The target is a putative Rickettsia 17 kDa surface antigen from Rhodospirillales.

Target sequence: MDAADNAGLQGALRQVAAKPVDEVVGWANPDSGKRGAVKILRDGYDSDNRPCREFHSVVILDKLYQHATGFLCRQPDGAWEVADLREFPLFRRPD

Starting nanobody, numbered sequentially along the chain: QVQLVESGGGLVQAGGSLRLSCAASGFTSNTIIMYWYRQAPGKEREWVAAIFGNDGSTRYADSVKGRFTISRDNAKNTVYLQMNSLKPEDTAVYYCNVQEVRGLTTFDDYWGQGTQVTVSA

Here is the predicted structure of the unmutated complex.
């Protein structure tokens, strides 16, 4: 992931934090050929009773897919911070 | 049905300006990413600018930064490309491209038919 890829993903995460469960937010980087999407899976709270939203992310380059899950947790300043990111192995689809 | 209608191309002298429009309709998703690409004769199509429908953020290819501005009118679902300080190298067919994202791995791409921009020396 280059800097523009990361900026696209982070922008999509900020947007999806305000979306209903299952609503998808996409991003793309035409220079790298990467694209992806994120969605919220469920709402909950962390151990400090902060509101959190579990998300599912996919990054795609051609036939290579990387799934990830994590949490967006509400910070005292009102921003969302990513926590507990878990990336799965790269998956190459046939054709 | 998704429809993309481009307009605003034409012939202009170097140093001049043009404003391209792309009116988009027929999408079923709330997630739309809109792009401008261009293709000069004998060259590969290249990305020019992008605007993200969710937050209005923008990105530009290095060759057009500071000269071109992408914007969106959400009420009209229309994307604009304001092209200033045009150069003969900007001569190309300009295409509107819309990416509809309907799922984590479900992306649909739509292309307009293109509008010709010709910049004379």
């Amino acid at each position: 992931m280059d800097a523009a890829d990361n900026a696209g993903l982070q922008g999509a995460l900020r947007q999806v934090a305000a979306k209903p469960v299952d609503e998808v937010v996409g991003w793309a980087n035409p220079d790298s050929g990467k694209r992806g999407a994120v969605k919220i899976l469920r709402d909950g709270y962390d151990s400090d009773n902060r509101p959190c939203r579990e998300f599912h992310s996919v990054v795609i380059l051609d036939k290579l897919y990387q799934h990830a899950t994590g949490f967006l947790c509400r910070q005292p300043d009102g921003a969302w911070e990513v926590a507990d990111l878990r990336e799965f192995p790269l998956f190459r689809r046939p054709d | 049905q998704v429809q993309l209608v481009e307009s605003g191309g034409g012939l202009v002298q170097a140093g001049g300006s043009l404003r391209l429009s792309c009116a988009a309709s027929g999408f079923t998703s709330n997630t739309i990413i809109m792009y401008w690409y261009r293709q000069a004769p004998g060259k590969e199509r290249e990305w020019v600018a992008a605007i993200f429908g969710n937050d209005g953020s923008t990105r530009y290819a290095d060759s057009v930064k500071g000269r071109f501005t992408i914007s969106r009118d959400n009420a009209k679902n229309t994307v604009y490309l304001q092209m200033n300080s045009l150069k003969p190298e900007d001569t190309a067919v300009y295409y509107c491209n819309v990416q509809e994202v309907r799922g984590l791995t479900t992306f649909d791409d739509y292309w307009g038919q293109g509008t010709q921009v010709t910049v004379s020396a």

All structures and effects described here are computed predictions, not experimental measurements.

What follows from putting tyrosine in place of the nanobody's Asn54 and histidine in place of Arg59, both in CDR2? Asn54 hydrogen-bonds to the target's helical Gln15, while Arg59 only grazes the target around Pro30. The pair is predicted to be damaging, so the starting design remains the template. No reliable binding arrangement emerges, and either mutation could be responsible.

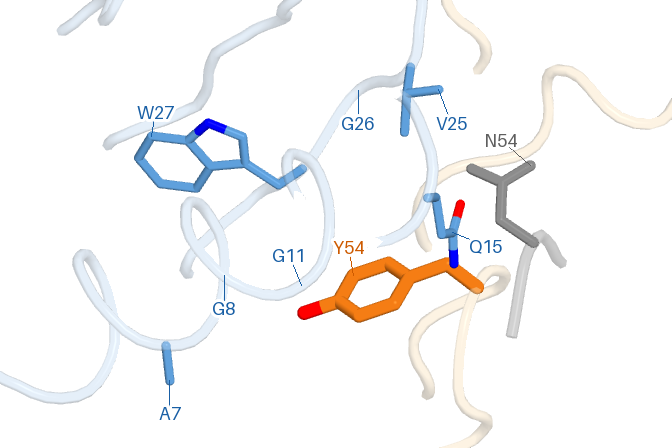
Tyrosine (orange) in place of Asn54 (gray), with target residues in blue, including Gln15 and Trp27. Dashes in these pictures mark polar contacts in a single prediction; the text follows the consensus of the predictions, so the two can differ.

How does tyrosine fare in place of Phe52? This CDR2 ring rests against Trp27 on a target strand. The variant is a better predicted binder and becomes the template. Tyr52 hydrogen-bonds to the backbone of the target's Ala28, while the nanobody's Ile32 and Ile33 gain contact with Trp27 and Pro30, respectively. The added hydroxyl probably anchors the ring to the exposed strand backbone.

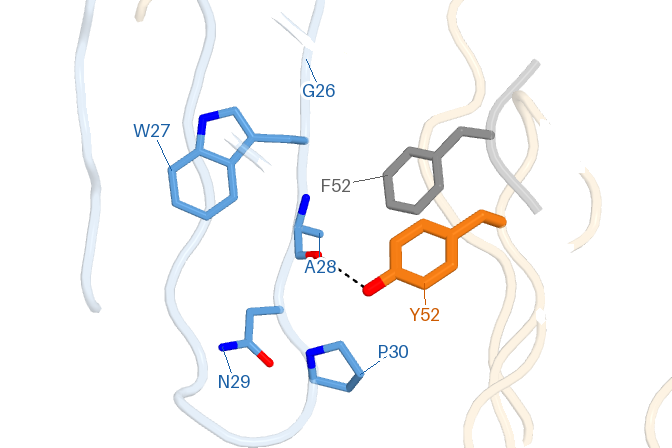
Tyrosine in place of Phe52, beside the target's Trp27, Ala28 and Pro30.

What about methionine in place of Thr31? In the template, this CDR1 threonine has no consistent contact with the target. The mutation is predicted to be damaging and is dropped. Methionine finds no partner either, and the nanobody's Ile33 loses the target's Pro30, suggesting a small disturbance of the loop.

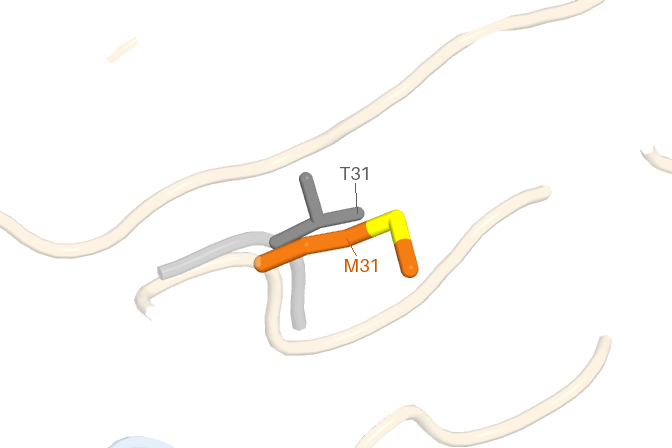
Methionine in place of Thr31, with no target residue near enough to draw.

Can asparagine serve in place of Arg59? Here the arginine forms a salt bridge with Asp31 in a target loop. A much poorer predicted binder results, with no dependable placement on the target. Short, neutral asparagine probably lacks the reach and charge to pair with the aspartate. Histidine may have had similar shortcomings in the first step.

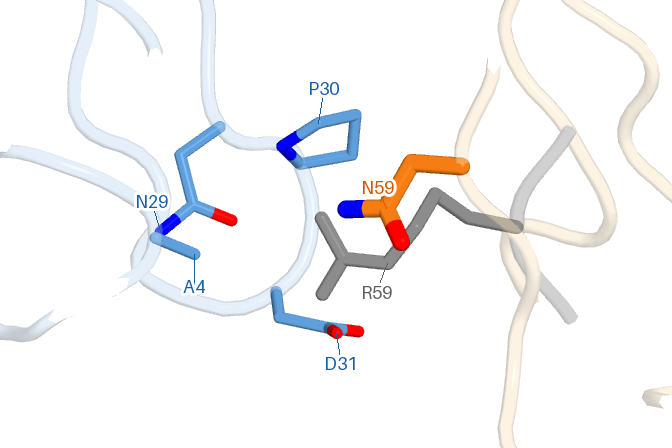
Asparagine in place of Arg59, near the target's Pro30 and Asp31.

What is the effect of glutamate in place of Asp109? This CDR3 aspartate forms a salt bridge with the target's Arg35. The change is predicted to be damaging, and aspartate stays. Glu109 keeps the charge but holds no lasting contact, so the pairing seems to depend on side-chain length too.

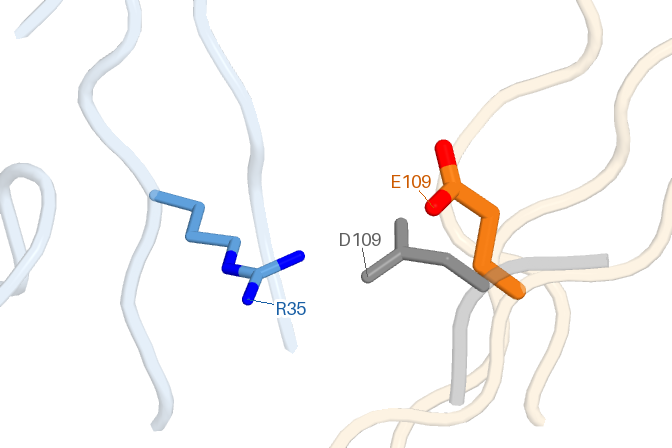
Glutamate in place of Asp109, with the target's Arg35.

Suppose one step puts arginine in place of Ile32 and valine in place of Thr105: what happens? Ile32 in CDR1 lies against the target's Gly26 and Trp27, and Thr105 in CDR3 against its Val58 and Tyr65. Together they are predicted to be highly damaging, and both are discarded. The complex cannot be modelled reliably. A charge on a nonpolar patch is a plausible cause, but losing the threonine hydroxyl may also matter.

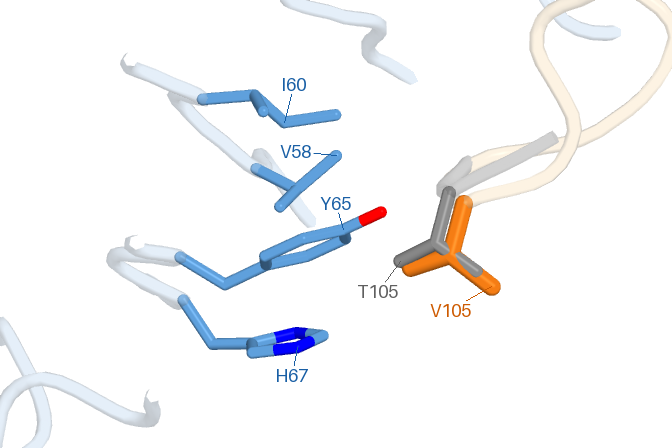
Valine in place of Thr105, near the target's Val58, Ile60, Tyr65 and His67.

How does the design respond to tyrosine in place of Ile33 and arginine in place of Gly103? Ile33 in CDR1 contacts the target's Ala28 and Pro30, while Gly103 in CDR3 just brushes its Val24 and Ala37. This is a far poorer predicted binder, and the template stands. No convincing complex is found. Both mutations add bulk, so either might crowd the interface.

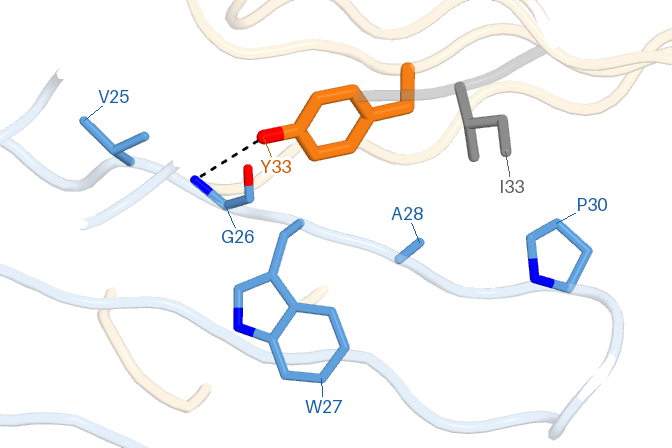
Tyrosine in place of Ile33, near the target's Trp27, Ala28 and Pro30.

What does tryptophan do in place of Phe107? This CDR3 ring covers the target's Arg35, Gly36 and Ile60. The mutation is predicted to be damaging and is not kept. Trp107 retains Arg35 and Gly36 but loses Ile60, and the nanobody's Ile32 and Ile33 lose Trp27 and Ala28, respectively. The larger ring probably fits less well and shifts the nanobody.

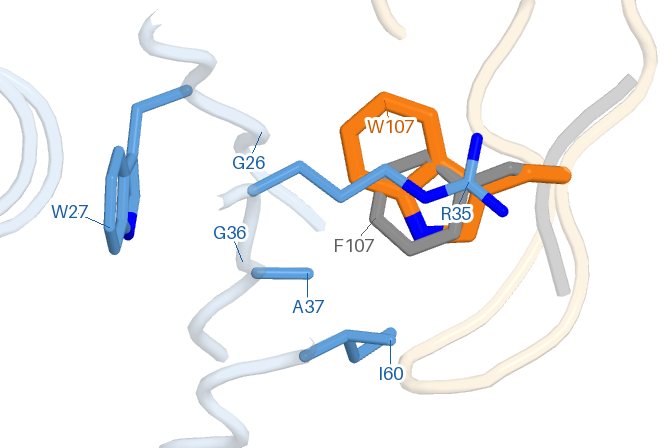
Tryptophan in place of Phe107, by the target's Arg35, Gly36 and Ile60.

What comes of threonine in place of Gln99? The glutamine, in CDR3, hydrogen-bonds to the target's Arg35. The change is predicted to be advantageous and joins Tyr52 in the template. Thr99 hardly reaches Arg35, so the contacts do not explain the gain. A short, branched side chain may better support the base of the loop.

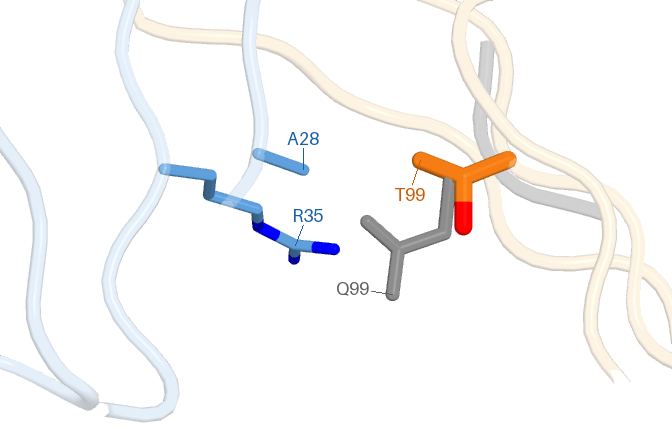
Threonine in place of Gln99, with the target's Ala28 and Arg35.

On this template, how does methionine fare in place of Thr31? The threonine still has no regular partner on the target. The variant is a poorer predicted binder and is set aside. Met31 now lies against the target's Val25 and Gly26, and the nanobody's Ile33 and Asp55 gain Trp27 and Gln15, respectively. However, Ile32 loses Gly26 and Trp27, and Ile33 loses Ala28. The trade apparently costs more than it returns.

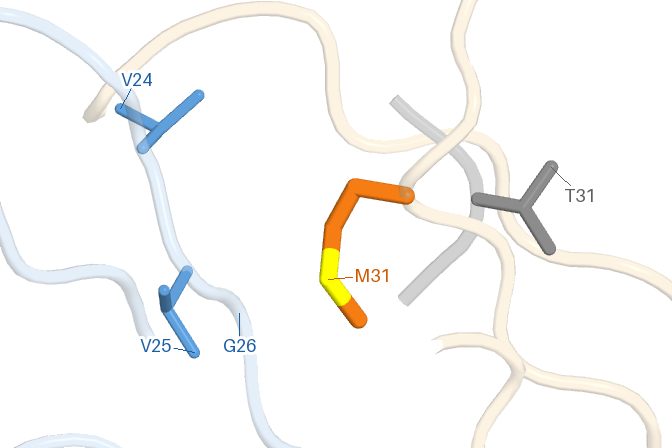
Methionine in place of Thr31, by the target's Val24, Val25 and Gly26, with the old binder laid onto the new pose.

What happens with serine in place of Asn54? In this template, the asparagine only skims the target's Gln15. Serine is predicted to be highly damaging, so asparagine is retained. Ser54 makes no consistent contact. The nanobody's Asp55 gains a hydrogen bond to Gln15, and CDR1 rearranges, with Thr31 bonding to the target's Val24 backbone and Ile32 losing its hold. Such a large effect from a marginal contact suggests that asparagine also helps shape CDR2.

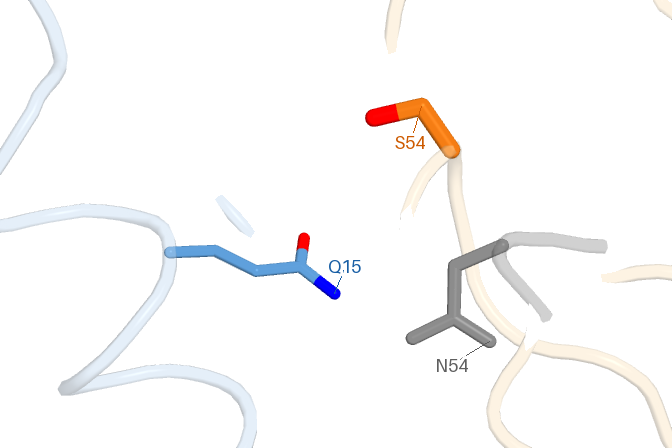
Serine in place of Asn54, with the target's Gln15.

What results from phenylalanine in place of Tyr52 together with valine in place of Phe107? Tyr52 bonds to the target's Ala28 backbone, and Phe107 contacts its Arg35, Gly36 and Ile60. The result is a much poorer predicted binder, and neither mutation is kept. No trustworthy arrangement is obtained. The step removes a helpful hydroxyl and probably leaves the Phe107 site underfilled, but the effects cannot be separated.

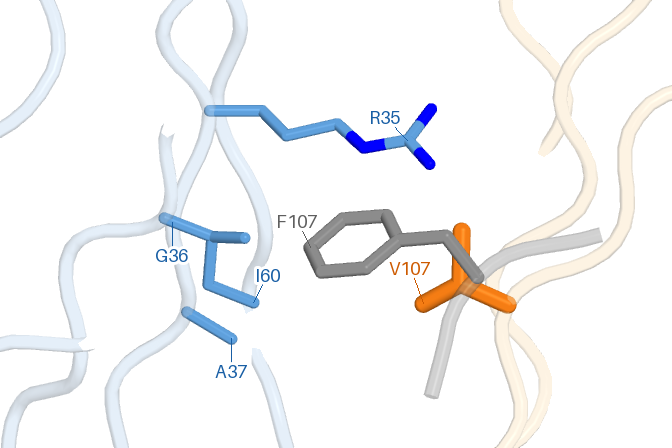
Valine in place of Phe107, near the target's Arg35, Gly36 and Ile60, with the variant laid onto the earlier design's pose.

How about methionine in place of Thr31 combined with phenylalanine in place of Ala50? Thr31 lacks a stable contact, and Ala50 in CDR2 scarcely meets the target's Pro30. The combination is predicted to be advantageous, and both mutations enter the template. Met31 contacts the target's Val25 and Gly26, and Phe50 rests on Pro30. The nanobody's framework Trp47 gains a hydrogen bond to Asp31, and its Ile33 and Tyr52 gain Trp27, although Ile32 lets go and Ile33 loses Ala28. Since methionine alone was damaging on the same template, Phe50 probably makes the difference, as aromatic faces pair well with proline rings. Whether Met31 helps alongside it is untested.

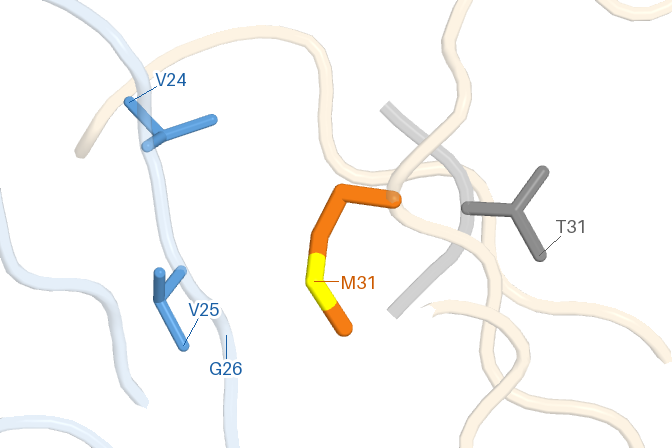
Methionine in place of Thr31, near the target's Val24, Val25 and Gly26, with the old binder laid onto the new pose.

What does glutamate do in place of Thr105? The threonine sits against the target's Val58 and Tyr65. The variant is a far poorer predicted binder and is dropped. Yet Glu105 keeps those contacts and adds a hydrogen bond to the target's His67 and a salt bridge with its Arg93. The contacts alone do not account for this outcome; stripping water from a charge beside a largely nonpolar surface may outweigh the new bonds.

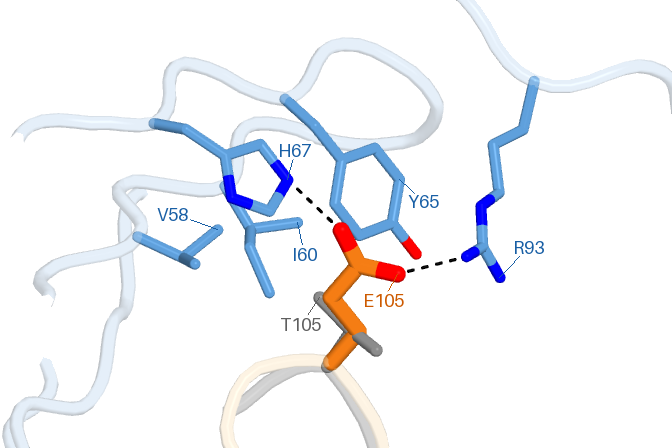
Glutamate in place of Thr105, among the target's Val58, Tyr65, His67 and Arg93.

What is the consequence of glycine in place of Asp55? This CDR2 aspartate lies against the target's Gln15 and hydrogen-bonds to it. Glycine is predicted to be damaging, leaving the template unchanged. The position no longer engages the target, so the lost link to the helix is the likely cause, perhaps along with added loop flexibility.

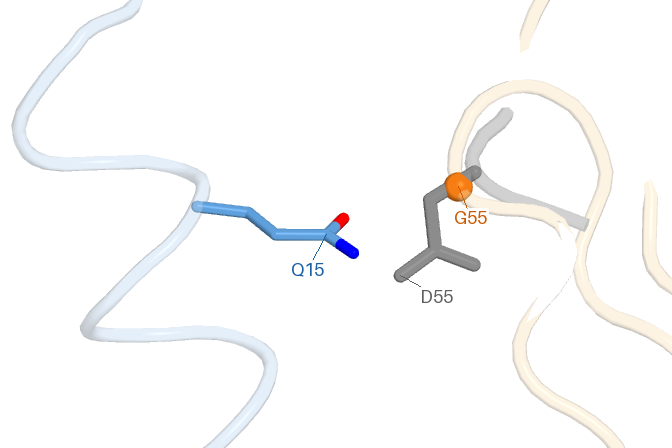
Glycine in place of Asp55, with the target's Gln15.

How does tryptophan fare in place of Phe50? The phenylalanine rests on the target's Pro30. The mutation is predicted to be severely damaging, and Phe50 stays. Trp50 still meets Pro30, but the nanobody's Trp47 loses it, while Met31 loses Gly26 and Ile33 loses Trp27. New contacts from the nanobody's Tyr35, Arg59 and Val101 do not compensate. The bigger ring probably displaces its neighbors.

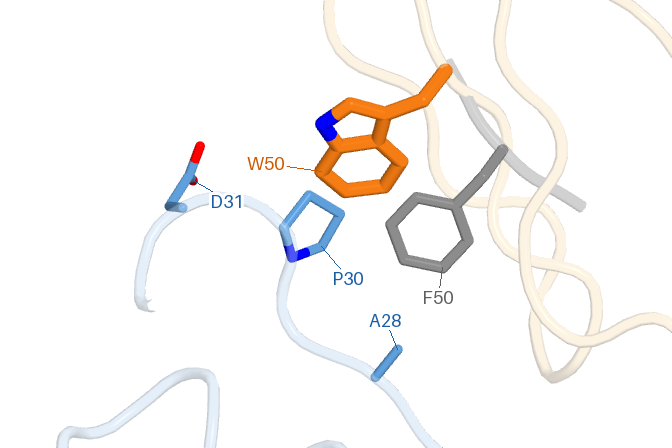
Tryptophan in place of Phe50, beside the target's Ala28, Pro30 and Asp31.

What follows from alanine in place of Phe50 and leucine in place of Tyr52? Phe50 covers the target's Pro30, while Tyr52 lies against Trp27 and bonds to the Ala28 backbone. A much poorer predicted binder results, and the template is retained. Ala50 and Leu52 make only glancing contact, the nanobody's Met31 loses Val25, and its Trp47 loses the bond to Asp31. Removing both rings probably hollows out this patch, though the share of each is unknown.

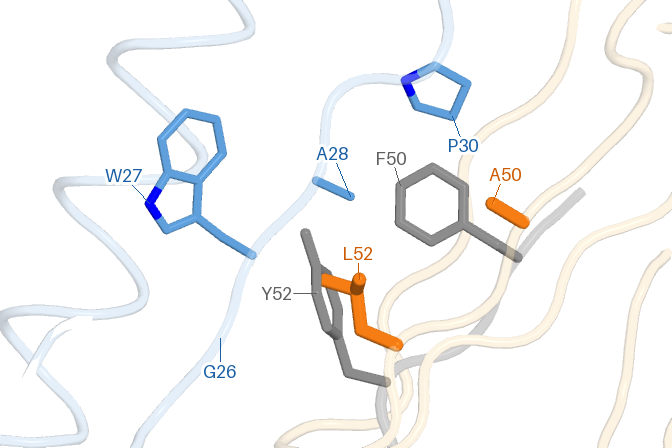
Leucine in place of Tyr52 and alanine in place of Phe50, near the target's Trp27, Ala28 and Pro30.

The best design overall carries Met31, Phe50, Tyr52 and Thr99. It is a far better predicted binder than the starting nanobody, and its interface is modelled with confidence.

Final sequence: QVQLVESGGGLVQAGGSLRLSCAASGFTSNMIIMYWYRQAPGKEREWVAFIYGNDGSTRYADSVKGRFTISRDNAKNTVYLQMNSLKPEDTAVYYCNVTEVRGLTTFDDYWGQGTQVTVSA

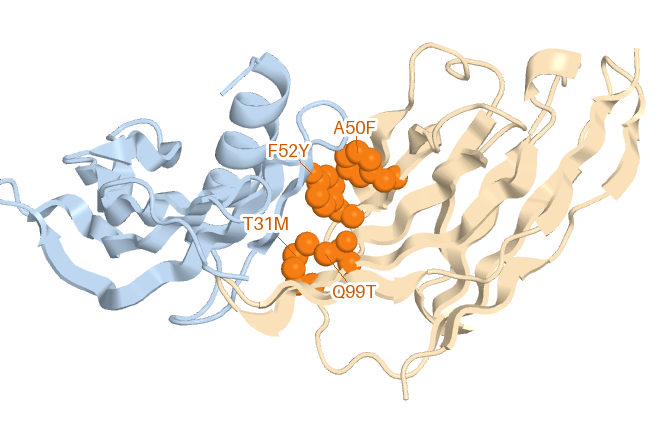
The whole final complex, with the target pale blue, the binder pale orange and the side chains that differ from the start as orange spheres.

Against the target's stretch from Val25 to Asp31, the predictions favor closely fitted aromatic and nonpolar side chains. The nanobody's Tyr52 supplies a ring for Trp27 and a hydroxyl for the Ala28 backbone, Ile33 also meets Trp27, and Phe50 and Trp47 cover Pro30. Met31 is supported only in company with Phe50. On the neighboring target strands, they favor the nanobody's Phe107 over Gly36 and Ile60, and small, uncharged Thr105 against Val58 and Tyr65. Its Leu104 makes broad contact around the target's Ala37 and Val58 but was never varied.

At the polar positions, the predictions favor the nanobody's Asn54 and Asp55 by the target's Gln15, Asp109 opposite Arg35, and Arg59 near Asp31, although that salt bridge is not present in every model. Threonine is preferred to glutamine at nanobody position 99. They argue against tryptophan at 50 or 107, glutamate at 105 or 109, and shortening the side chains at 54, 55 or 59. Extra contacts alone do not make a better predicted binder when a side chain's size or charge is ill suited to its site.